# Design review: a nanobody against ribosomal protein uS5

Target, small ribosomal subunit protein uS5 from Brucella canis: MAQRERNREERGREERDSEFVDKLVHINRVAKVVKGGRRFGFAALVVVGDQKGRVGFGHGKAREVPEAIRKATEAAKRDMIFVPLRSGRTLHHDVEGRHGAGKVLLRAAPAGKGIIAGGPMRAVFETLGVQDVVAKSLGSSNPYNMVRATFDALKHQMHPKDIAAQRGIKYSTLQARRHDVVGSEE

Starting nanobody (VHH): EVQLVESGGGVVQPGGSLRLSCAASGFIYDDILDYWYRQAAGIERELIARIINDGDIMYVDSVKGRFTISRDNSENTMYLQMNSLRAEDTGLYYCAKYYTNPYGLIEYIWGQGTLVTVSS

Here is the predicted structure of the unmutated complex.
Amino acid sequence: MAQRERNREERGREERDSEFVDKLVHINRVAKVVKGGRRFGFAALVVVGDQKGRVGFGHGKAREVPEAIRKATEAAKRDMIFVPLRSGRTLHHDVEGRHGAGKVLLRAAPAGKGIIAGGPMRAVFETLGVQDVVAKSLGSSNPYNMVRATFDALKHQMHPKDIAAQRGIKYSTLQARRHDVVGSEE
Amino acid sequence: EVQLVESGGGVVQPGGSLRLSCAASGFIYDDILDYWYRQAAGIERELIARIINDGDIMYVDSVKGRFTISRDNSENTMYLQMNSLRAEDTGLYYCAKYYTNPYGLIEYIWGQGTLVTVSS
Repeated sequence: MAQRERNREERGREERDSEFVDKLVHINRVAKVVKGGRRFGFAALVVVGDQKGRVGFGHGKAREVPEAIRKATEAAKRDMIFVPLRSGRTLHHDVEGRHGAGKVLLRAAPAGKGIIAGGPMRAVFETLGVQDVVAKSLGSSNPYNMVRATFDALKHQMHPKDIAAQRGIKYSTLQARRHDVVGSEE
Repeated sequence: EVQLVESGGGVVQPGGSLRLSCAASGFIYDDILDYWYRQAAGIERELIARIINDGDIMYVDSVKGRFTISRDNSENTMYLQMNSLRAEDTGLYYCAKYYTNPYGLIEYIWGQGTLVTVSS
């Protein structure tokens, strides 16, 4: 309710959905065997996010690329995750993610480091709102596996408050004993 | 950073021919798809033809047999040969491109358009 006024003022500007940014990660041709021969189409992989911790990805197929992208974008918006960010800029802790032959390692980085990541992972971080991160691909370079592995890693991000609850201690106690947020056992 | 510039538009009589060009400038790591669109006054922009980097071509029915799309990869230029032009072919013709930038991200860009007028 309270969020509607700011979006209304910007509707007349078109070209932008003021809340979401999307990035096209991959396009490939697909062939389907149908009665009478082969039929060509396209598949698209899209990442969508609000640059404030919400991010999703989607896969879409159609006869032409624009429609495949539209379908992928709609799919991405339907299945989004929320990733708690440290200071609104980076990850709370390092994590690994996996999907199929895809493996990624994501490392929190200090302010000013920037995004050091390959294309598919970079698209995820840019749409998520991460500004400082170092990411390595350790397995398959297939864009689909890289994106899924990145999302697997991001689902393991935990806010310090959630870590305190998991350990059975109060968050205020955790903060009082350390300057860093979560994961500072090192 | 990549720009598309269309050219070759003009005024032609019904039955005439025109050849449009779409030149790409800037760094393209990998080409994927190219399109021609047109927009008549008061109508939404419509796709008329496309060519994929492997040479596969599609035309919409209204131009099939009259228009021919082609590419010159050494010049980063796409062409549209338009024959047997009709009054209803009048409009602003745009090219559009999907390509891979040096960072491995796919970008979609449009040209500014070139005007084709078919009139007596």

The modelled site on the target comprised strand residues Leu24 to Ile27, Arg29 and Phe42, loop residue Glu64, and helical residues Val65, Pro66, Ile69, Gly119, Pro120, Arg122 and Ala123. Numbering runs sequentially along each chain and follows no antibody scheme.

All structures and binding effects described here were computed, and none was measured. Each candidate was made from the template, meaning the best design up to that point, and compared with it. The first template was the starting nanobody, which could not be placed reliably on the target.

## D56Q

Replacing Asp56 in the binder's CDR2 with glutamine was predicted to diminish binding. The substitution removed a negative charge and lengthened the side chain while keeping it polar. Neither version had a dependable pose, so no particular contact could be blamed. Asp56 stayed.

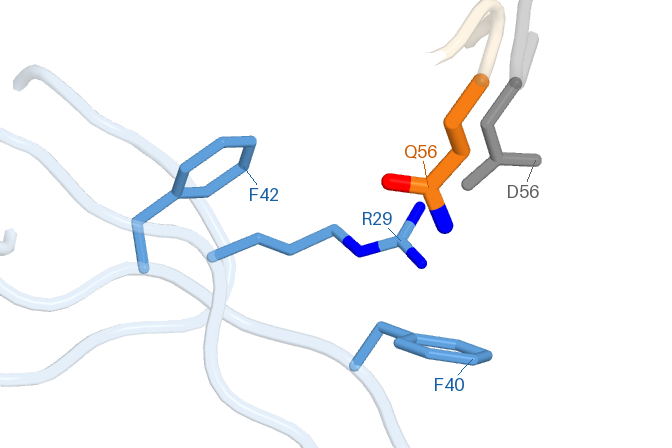
D56Q, with the old side chain in gray, the new one in orange, and target residues Arg29, Phe40 and Phe42 in blue. Only one of the repeated predictions is pictured each time, with dashes for its possible hydrogen bonds; the text follows the consensus of the predictions, so the two can differ.

## Y35K

Y35K, in CDR1, diminished predicted binding. An aromatic ring bearing a hydroxyl gave way to a flexible, positively charged chain. The nanobody's placement was uncertain before and after, which left the structural cause open, and the substitution was dropped.

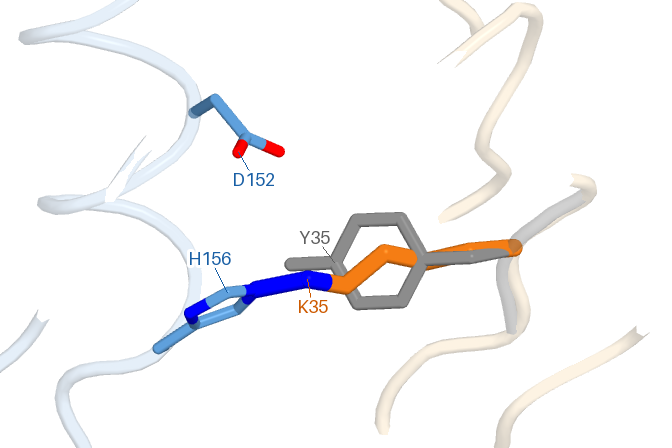
Y35K with target Asp152 and His156, the old binder superimposed on the new pose.

## L105H

Histidine in place of CDR3 Leu105 was predicted to diminish binding. A polar ring may have been a poor exchange for a hydrophobic side chain, although neither design docked consistently enough to show why. The template kept its leucine.

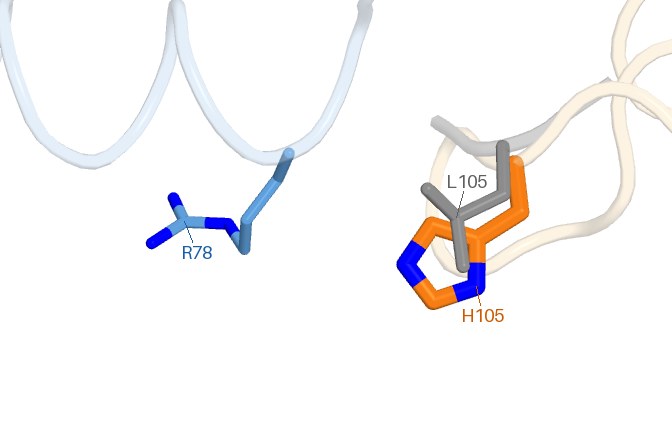
L105H with target Arg78, the old binder overlaid on the new pose.

## Y35V

Predicted binding diminished when CDR1 Tyr35 became valine, and the pose remained unresolved. Since a charged replacement and a small hydrophobic one had both fared worse, the tyrosine's ring, hydroxyl or reach probably mattered. Tyr35 was retained.

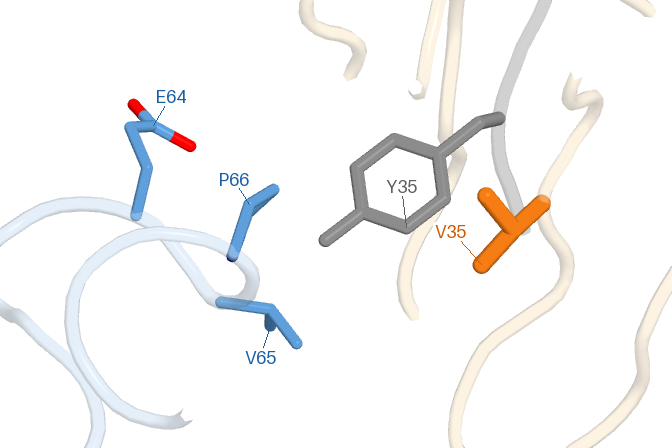
Y35V beside target Glu64, Val65 and Pro66.

## L33F

The CDR1 substitution L33F was predicted to diminish binding and was set aside. Phenylalanine preserved the hydrophobic character of leucine but was larger and flatter. That suggested a limit on size or shape, though there was no trustworthy pose in which to check it.

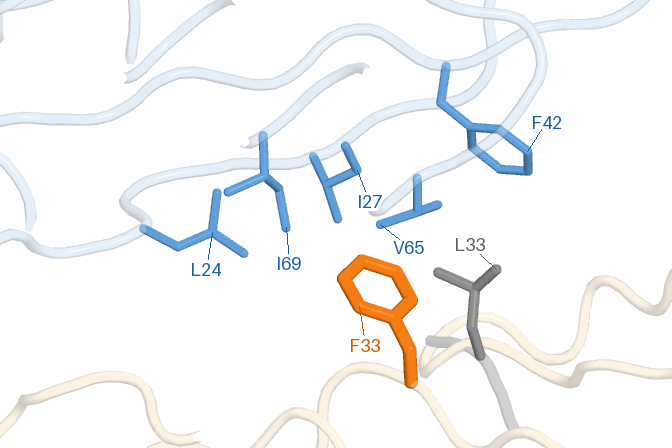
L33F among target Leu24, Ile27, Phe42, Val65 and Ile69.

## D54Y

Exchanging CDR2 Asp54 for tyrosine diminished computed binding. Charge was lost and bulk added together, and without a settled pose the two effects could not be separated. Taken with D56Q, the result hinted that acidic side chains were useful in this loop. Asp54 remained.

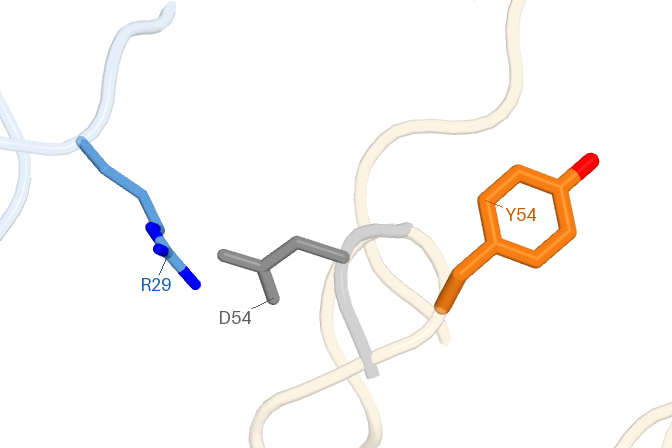
D54Y near target Arg29.

## N101D

N101D, in CDR3, left predicted binding about the same. Aspartate has nearly the shape of asparagine, so the main difference was an added negative charge. The complex was still poorly defined, and the starting nanobody continued as the template.

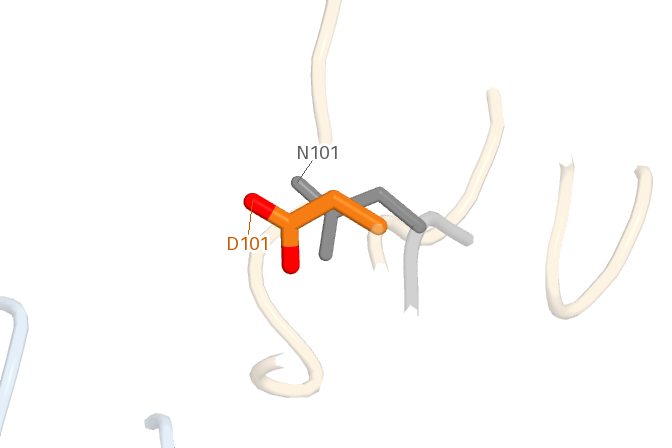
N101D, with no target residue near enough to be shown.

## Y108F

Changing CDR3 Tyr108 to phenylalanine was predicted to boost binding slightly. With the hydroxyl removed, the nanobody took up a pose reliable enough for its contacts to be read. Phe108 itself made no lasting contact with the target, so the benefit was presumably indirect, perhaps through the way the loop sat. This candidate became the template.

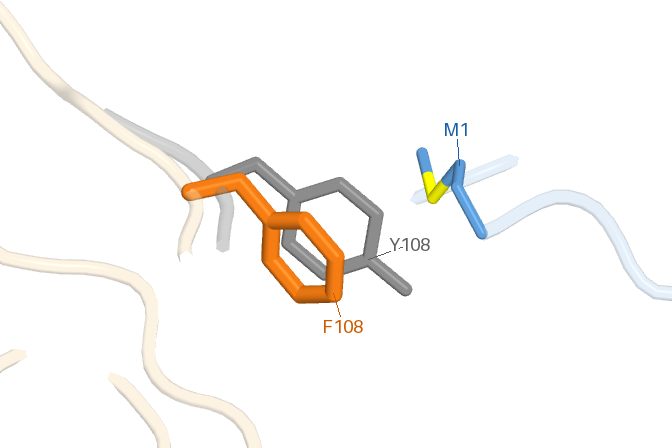
Y108F with target Met1.

## I52L

Leucine at CDR2 position 52 made little difference to predicted binding. Like the isoleucine before it, it rested against target Arg29 and Phe42, which suggested that this patch accepted either branching pattern. Elsewhere, binder Tyr103 lost its backbone hydrogen bond with target Gly119, and binder Leu105 lost its packing against that same glycine. Ile52 was kept.

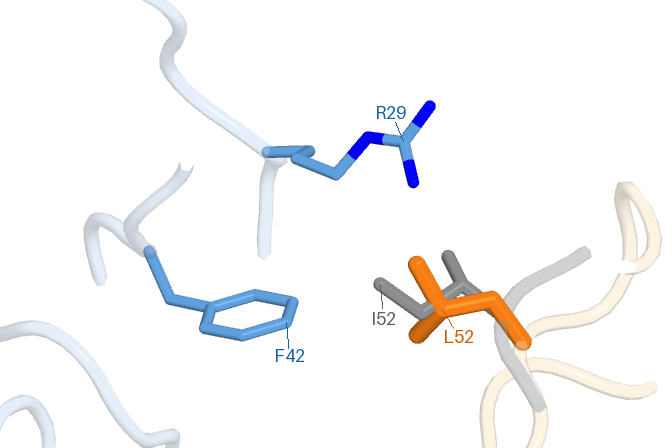
I52L beside target Arg29 and Phe42.

## I106S

The candidate carrying I106S in CDR3 showed diminished predicted binding and was not pursued. Ile106 had lain across target Leu24, Val25, His26 and Ile27, with a hydrogen bond between its backbone and that of Leu24. With serine, the nanobody no longer had a reliable pose. Serine offers the same backbone groups, so the likelier cause was the loss of hydrophobic packing that had held the loop against the target strand.

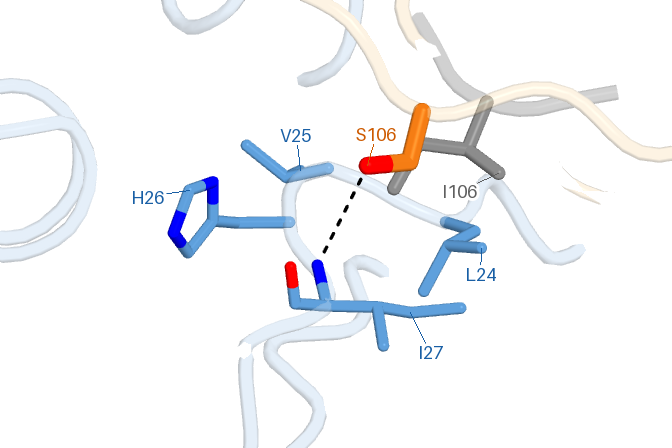
I106S alongside target Leu24, Val25, His26 and Ile27.

## I106H

Histidine at position 106 was also predicted to diminish binding. The isoleucine's packing along the target strand and its backbone hydrogen bond again gave way to an uncertain placement. Because histidine is much larger than serine, volume alone seemed insufficient, and a branched, nonpolar side chain appeared to suit this surface. Ile106 stayed.

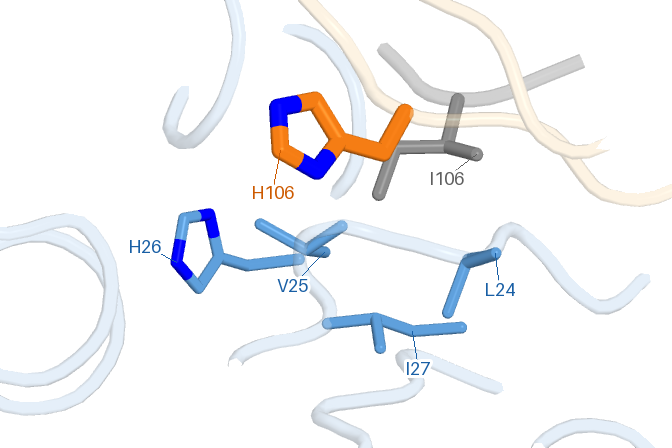
I106H with target residues Leu24 through Ile27.

## T100R

T100R, in CDR3, was predicted to boost binding. Thr100 had made no consistent contact with the target, whereas the longer arginine just grazed target Val25 and His26. The extra reach may have helped, but no salt bridge appeared, and so light a touch explained the gain only in part. Arg100 joined Phe108 in the new template.

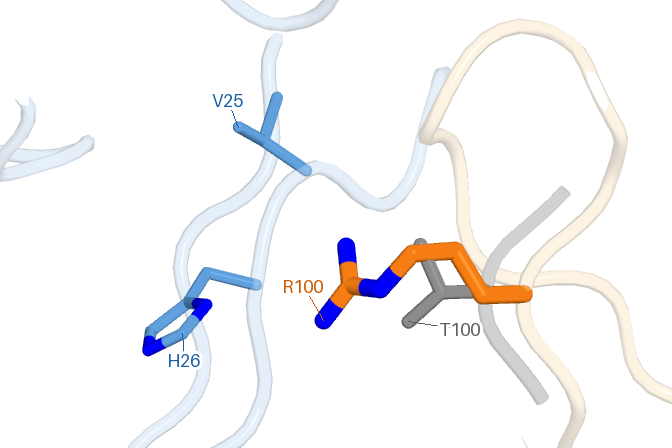
T100R near target Val25 and His26.

## N101E

Glutamate in place of CDR3 Asn101 diminished predicted binding. Neither side chain engaged the target steadily, and binder Leu105 even gained packing against target Ala123, so the contacts did not account for the decline. Aspartate had been neutral here on an earlier template, which argued against blaming negative charge alone. Asn101 was retained.

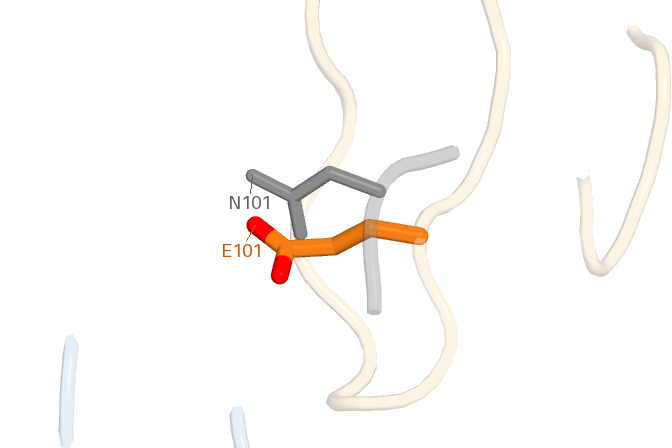
N101E, with no target residue within drawing distance.

## D56E

Predicted binding was essentially unchanged by D56E in CDR2. Glutamate preserved both the salt bridge and the packing that aspartate had made with target Arg29, and it also reached target Phe40. Binder Leu33 gained contact with target Ile27, and binder Leu105 with target Arg122 and Ala123. In exchange, the binder lost the salt bridge from Arg50 to target Glu64, the packing of Tyr98 against target Val65, and the backbone hydrogen bond from Ile106 to target Leu24.

Set beside the earlier D56Q result, this suggested that charge mattered more than length at position 56. The template kept aspartate.

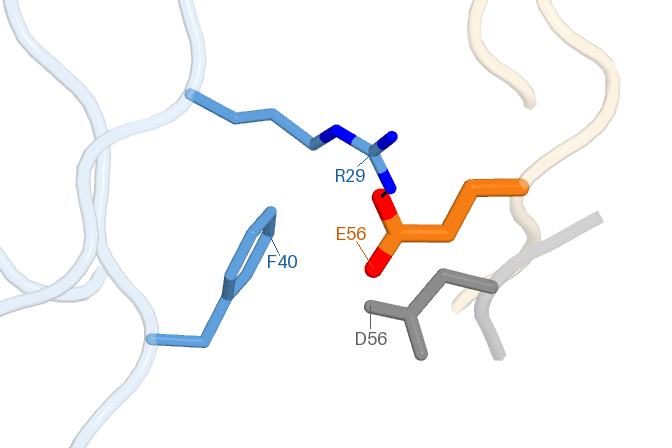
D56E beside target Arg29 and Phe40.

## F108V

Replacing CDR3 Phe108 with valine was predicted to boost binding greatly. Neither residue had a persistent contact with the target. The change at the interface came in CDR1, where binder Tyr35 now packed against target Glu64 and formed hydrogen bonds to it and to the backbone of target Val65.

From tyrosine to phenylalanine to valine, each reduction in size at position 108 had improved the prediction. One possible reading was that a smaller, nonpolar residue let CDR3 settle differently and so brought Tyr35 into better register with the target. Val108 was carried forward with Arg100.

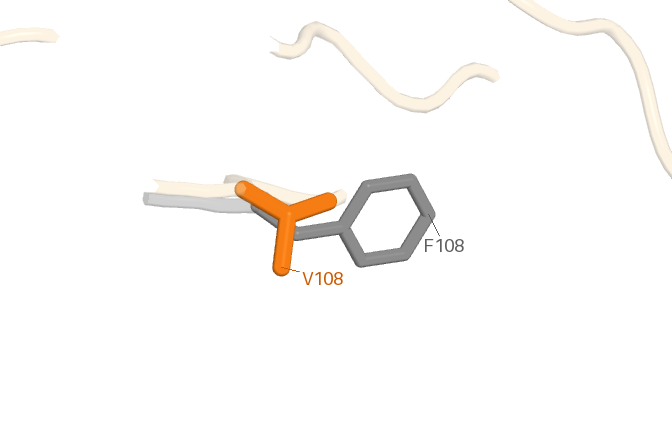
F108V, with no target residue close enough to appear.

## M58H

M58H, in CDR2, had no appreciable effect on predicted binding. Methionine had packed against target Glu64, which histidine only brushed, and binder Tyr35 also lost its packing there. Meanwhile binder Leu33 reached target Phe42, and binder Glu44 gained packing and a backbone hydrogen bond with target Arg4. The gains and losses may have offset each other. Met58 remained in the template.

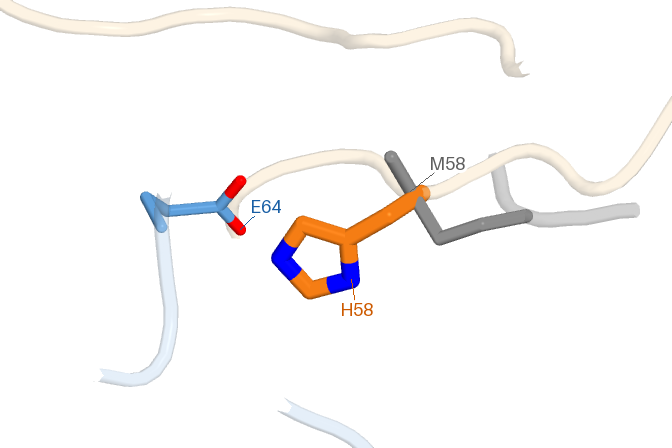
M58H next to target Glu64.

## I52A

Trimming CDR2 Ile52 to alanine left computed binding roughly level. Alanine lost the contact with target Phe42 and kept only a faint one with target Arg29. Binder Leu33 and Asp56 picked up packing against Phe42 and Arg29 respectively, possibly in compensation. Binder Arg50 also came close to the like-charged target Arg29, and binder Tyr103 lost its packing against target Arg122. With both leucine and alanine tolerated, position 52 appeared permissive, but the template was unchanged.

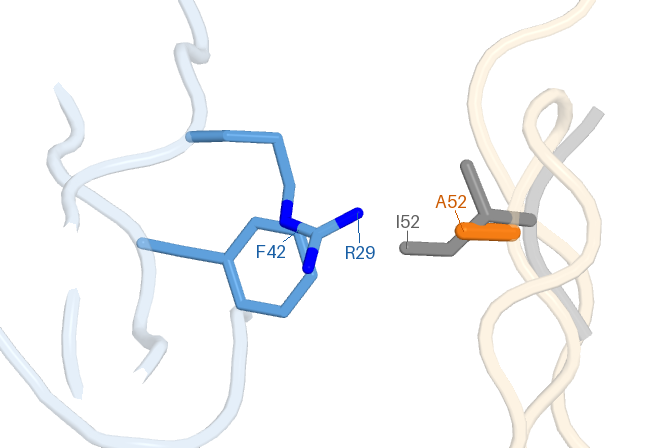
I52A with target Arg29 and Phe42.

## G104L

Leucine in place of CDR3 Gly104 was predicted neither to boost nor to diminish binding noticeably. Both residues merely skimmed target Val25, so the added hydrophobic side chain apparently found no pocket to fill. Binder Leu33 gained packing against target Phe42, as did binder Tyr37 against target Arg4 and Glu5, while binder Met58 lost its contact with target Glu64. Gly104 was kept.

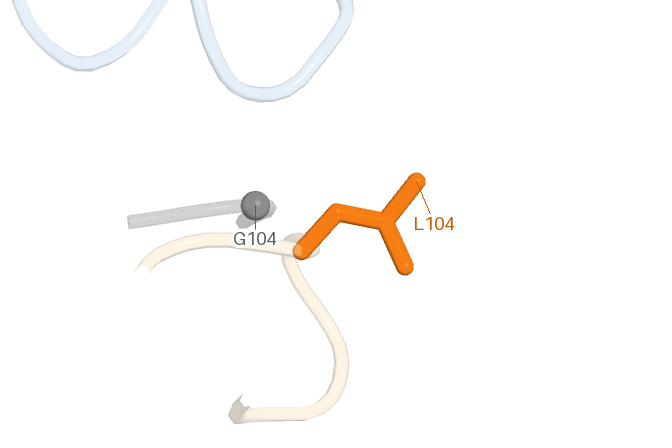
G104L, with the old binder superimposed on the new pose and no target residue near enough to be drawn.

## The final design: T100R+Y108V

The best design overall was T100R+Y108V, with position 108 reached by way of phenylalanine. Relative to the starting nanobody, these substitutions were predicted to boost binding by a wide margin, although confidence in the modelled interface was only moderate.

Final sequence: EVQLVESGGGVVQPGGSLRLSCAASGFIYDDILDYWYRQAAGIERELIARIINDGDIMYVDSVKGRFTISRDNSENTMYLQMNSLRAEDTGLYYCAKYYRNPYGLIEVIWGQGTLVTVSS

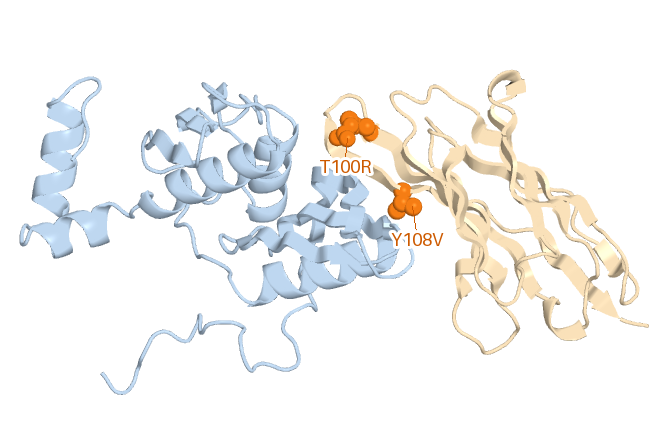
The whole final complex, with the target in pale blue, the binder in pale orange and the T100R+Y108V side chains as orange spheres.

## What the target wanted from a binder

The predictions favored a CDR3 that combined hydrophobic packing with backbone hydrogen bonds. The clearest case was binder Ile106, which paired with the backbone of target Leu24 and packed against Leu24, His26 and Ile27. Nearby, binder Leu105 lay against target Gly119 and Ala123, while binder Tyr103 bonded backbone to backbone with Gly119 and leaned on target Arg122. Binder Tyr98 covered target Leu24, Val65 and Ile69. Neither tyrosine was varied, so their importance rested on the model alone.

Around target Glu64, Val65 and Pro66, the predictions favored tyrosine at binder position 35, probably because it could both pack and hydrogen bond. They also preferred leucine to phenylalanine at position 33, next to target Val65. Charges were paired across the interface: binder Arg50 formed a salt bridge with target Glu64, which binder Leu47 and Met58 also contacted, and binder Asp54 and Asp56 formed salt bridges with target Arg29. Either acid served at position 56.

The improvements came from outside these main contacts, with arginine favored at binder position 100 and a small, nonpolar valine favored over an aromatic ring at 108. Positions 52, 58 and 104 tolerated the substitutions tried without benefit.

The predictions argued against polar replacements at binder positions 105 and 106, loss of the acid at 54 or 56, lysine or valine at 35, phenylalanine at 33 and glutamate at 101. The unfavorable substitutions at 33, 35, 54, 56 and 105 were all made before a reliable pose emerged, so their link to the final contacts remained an inference.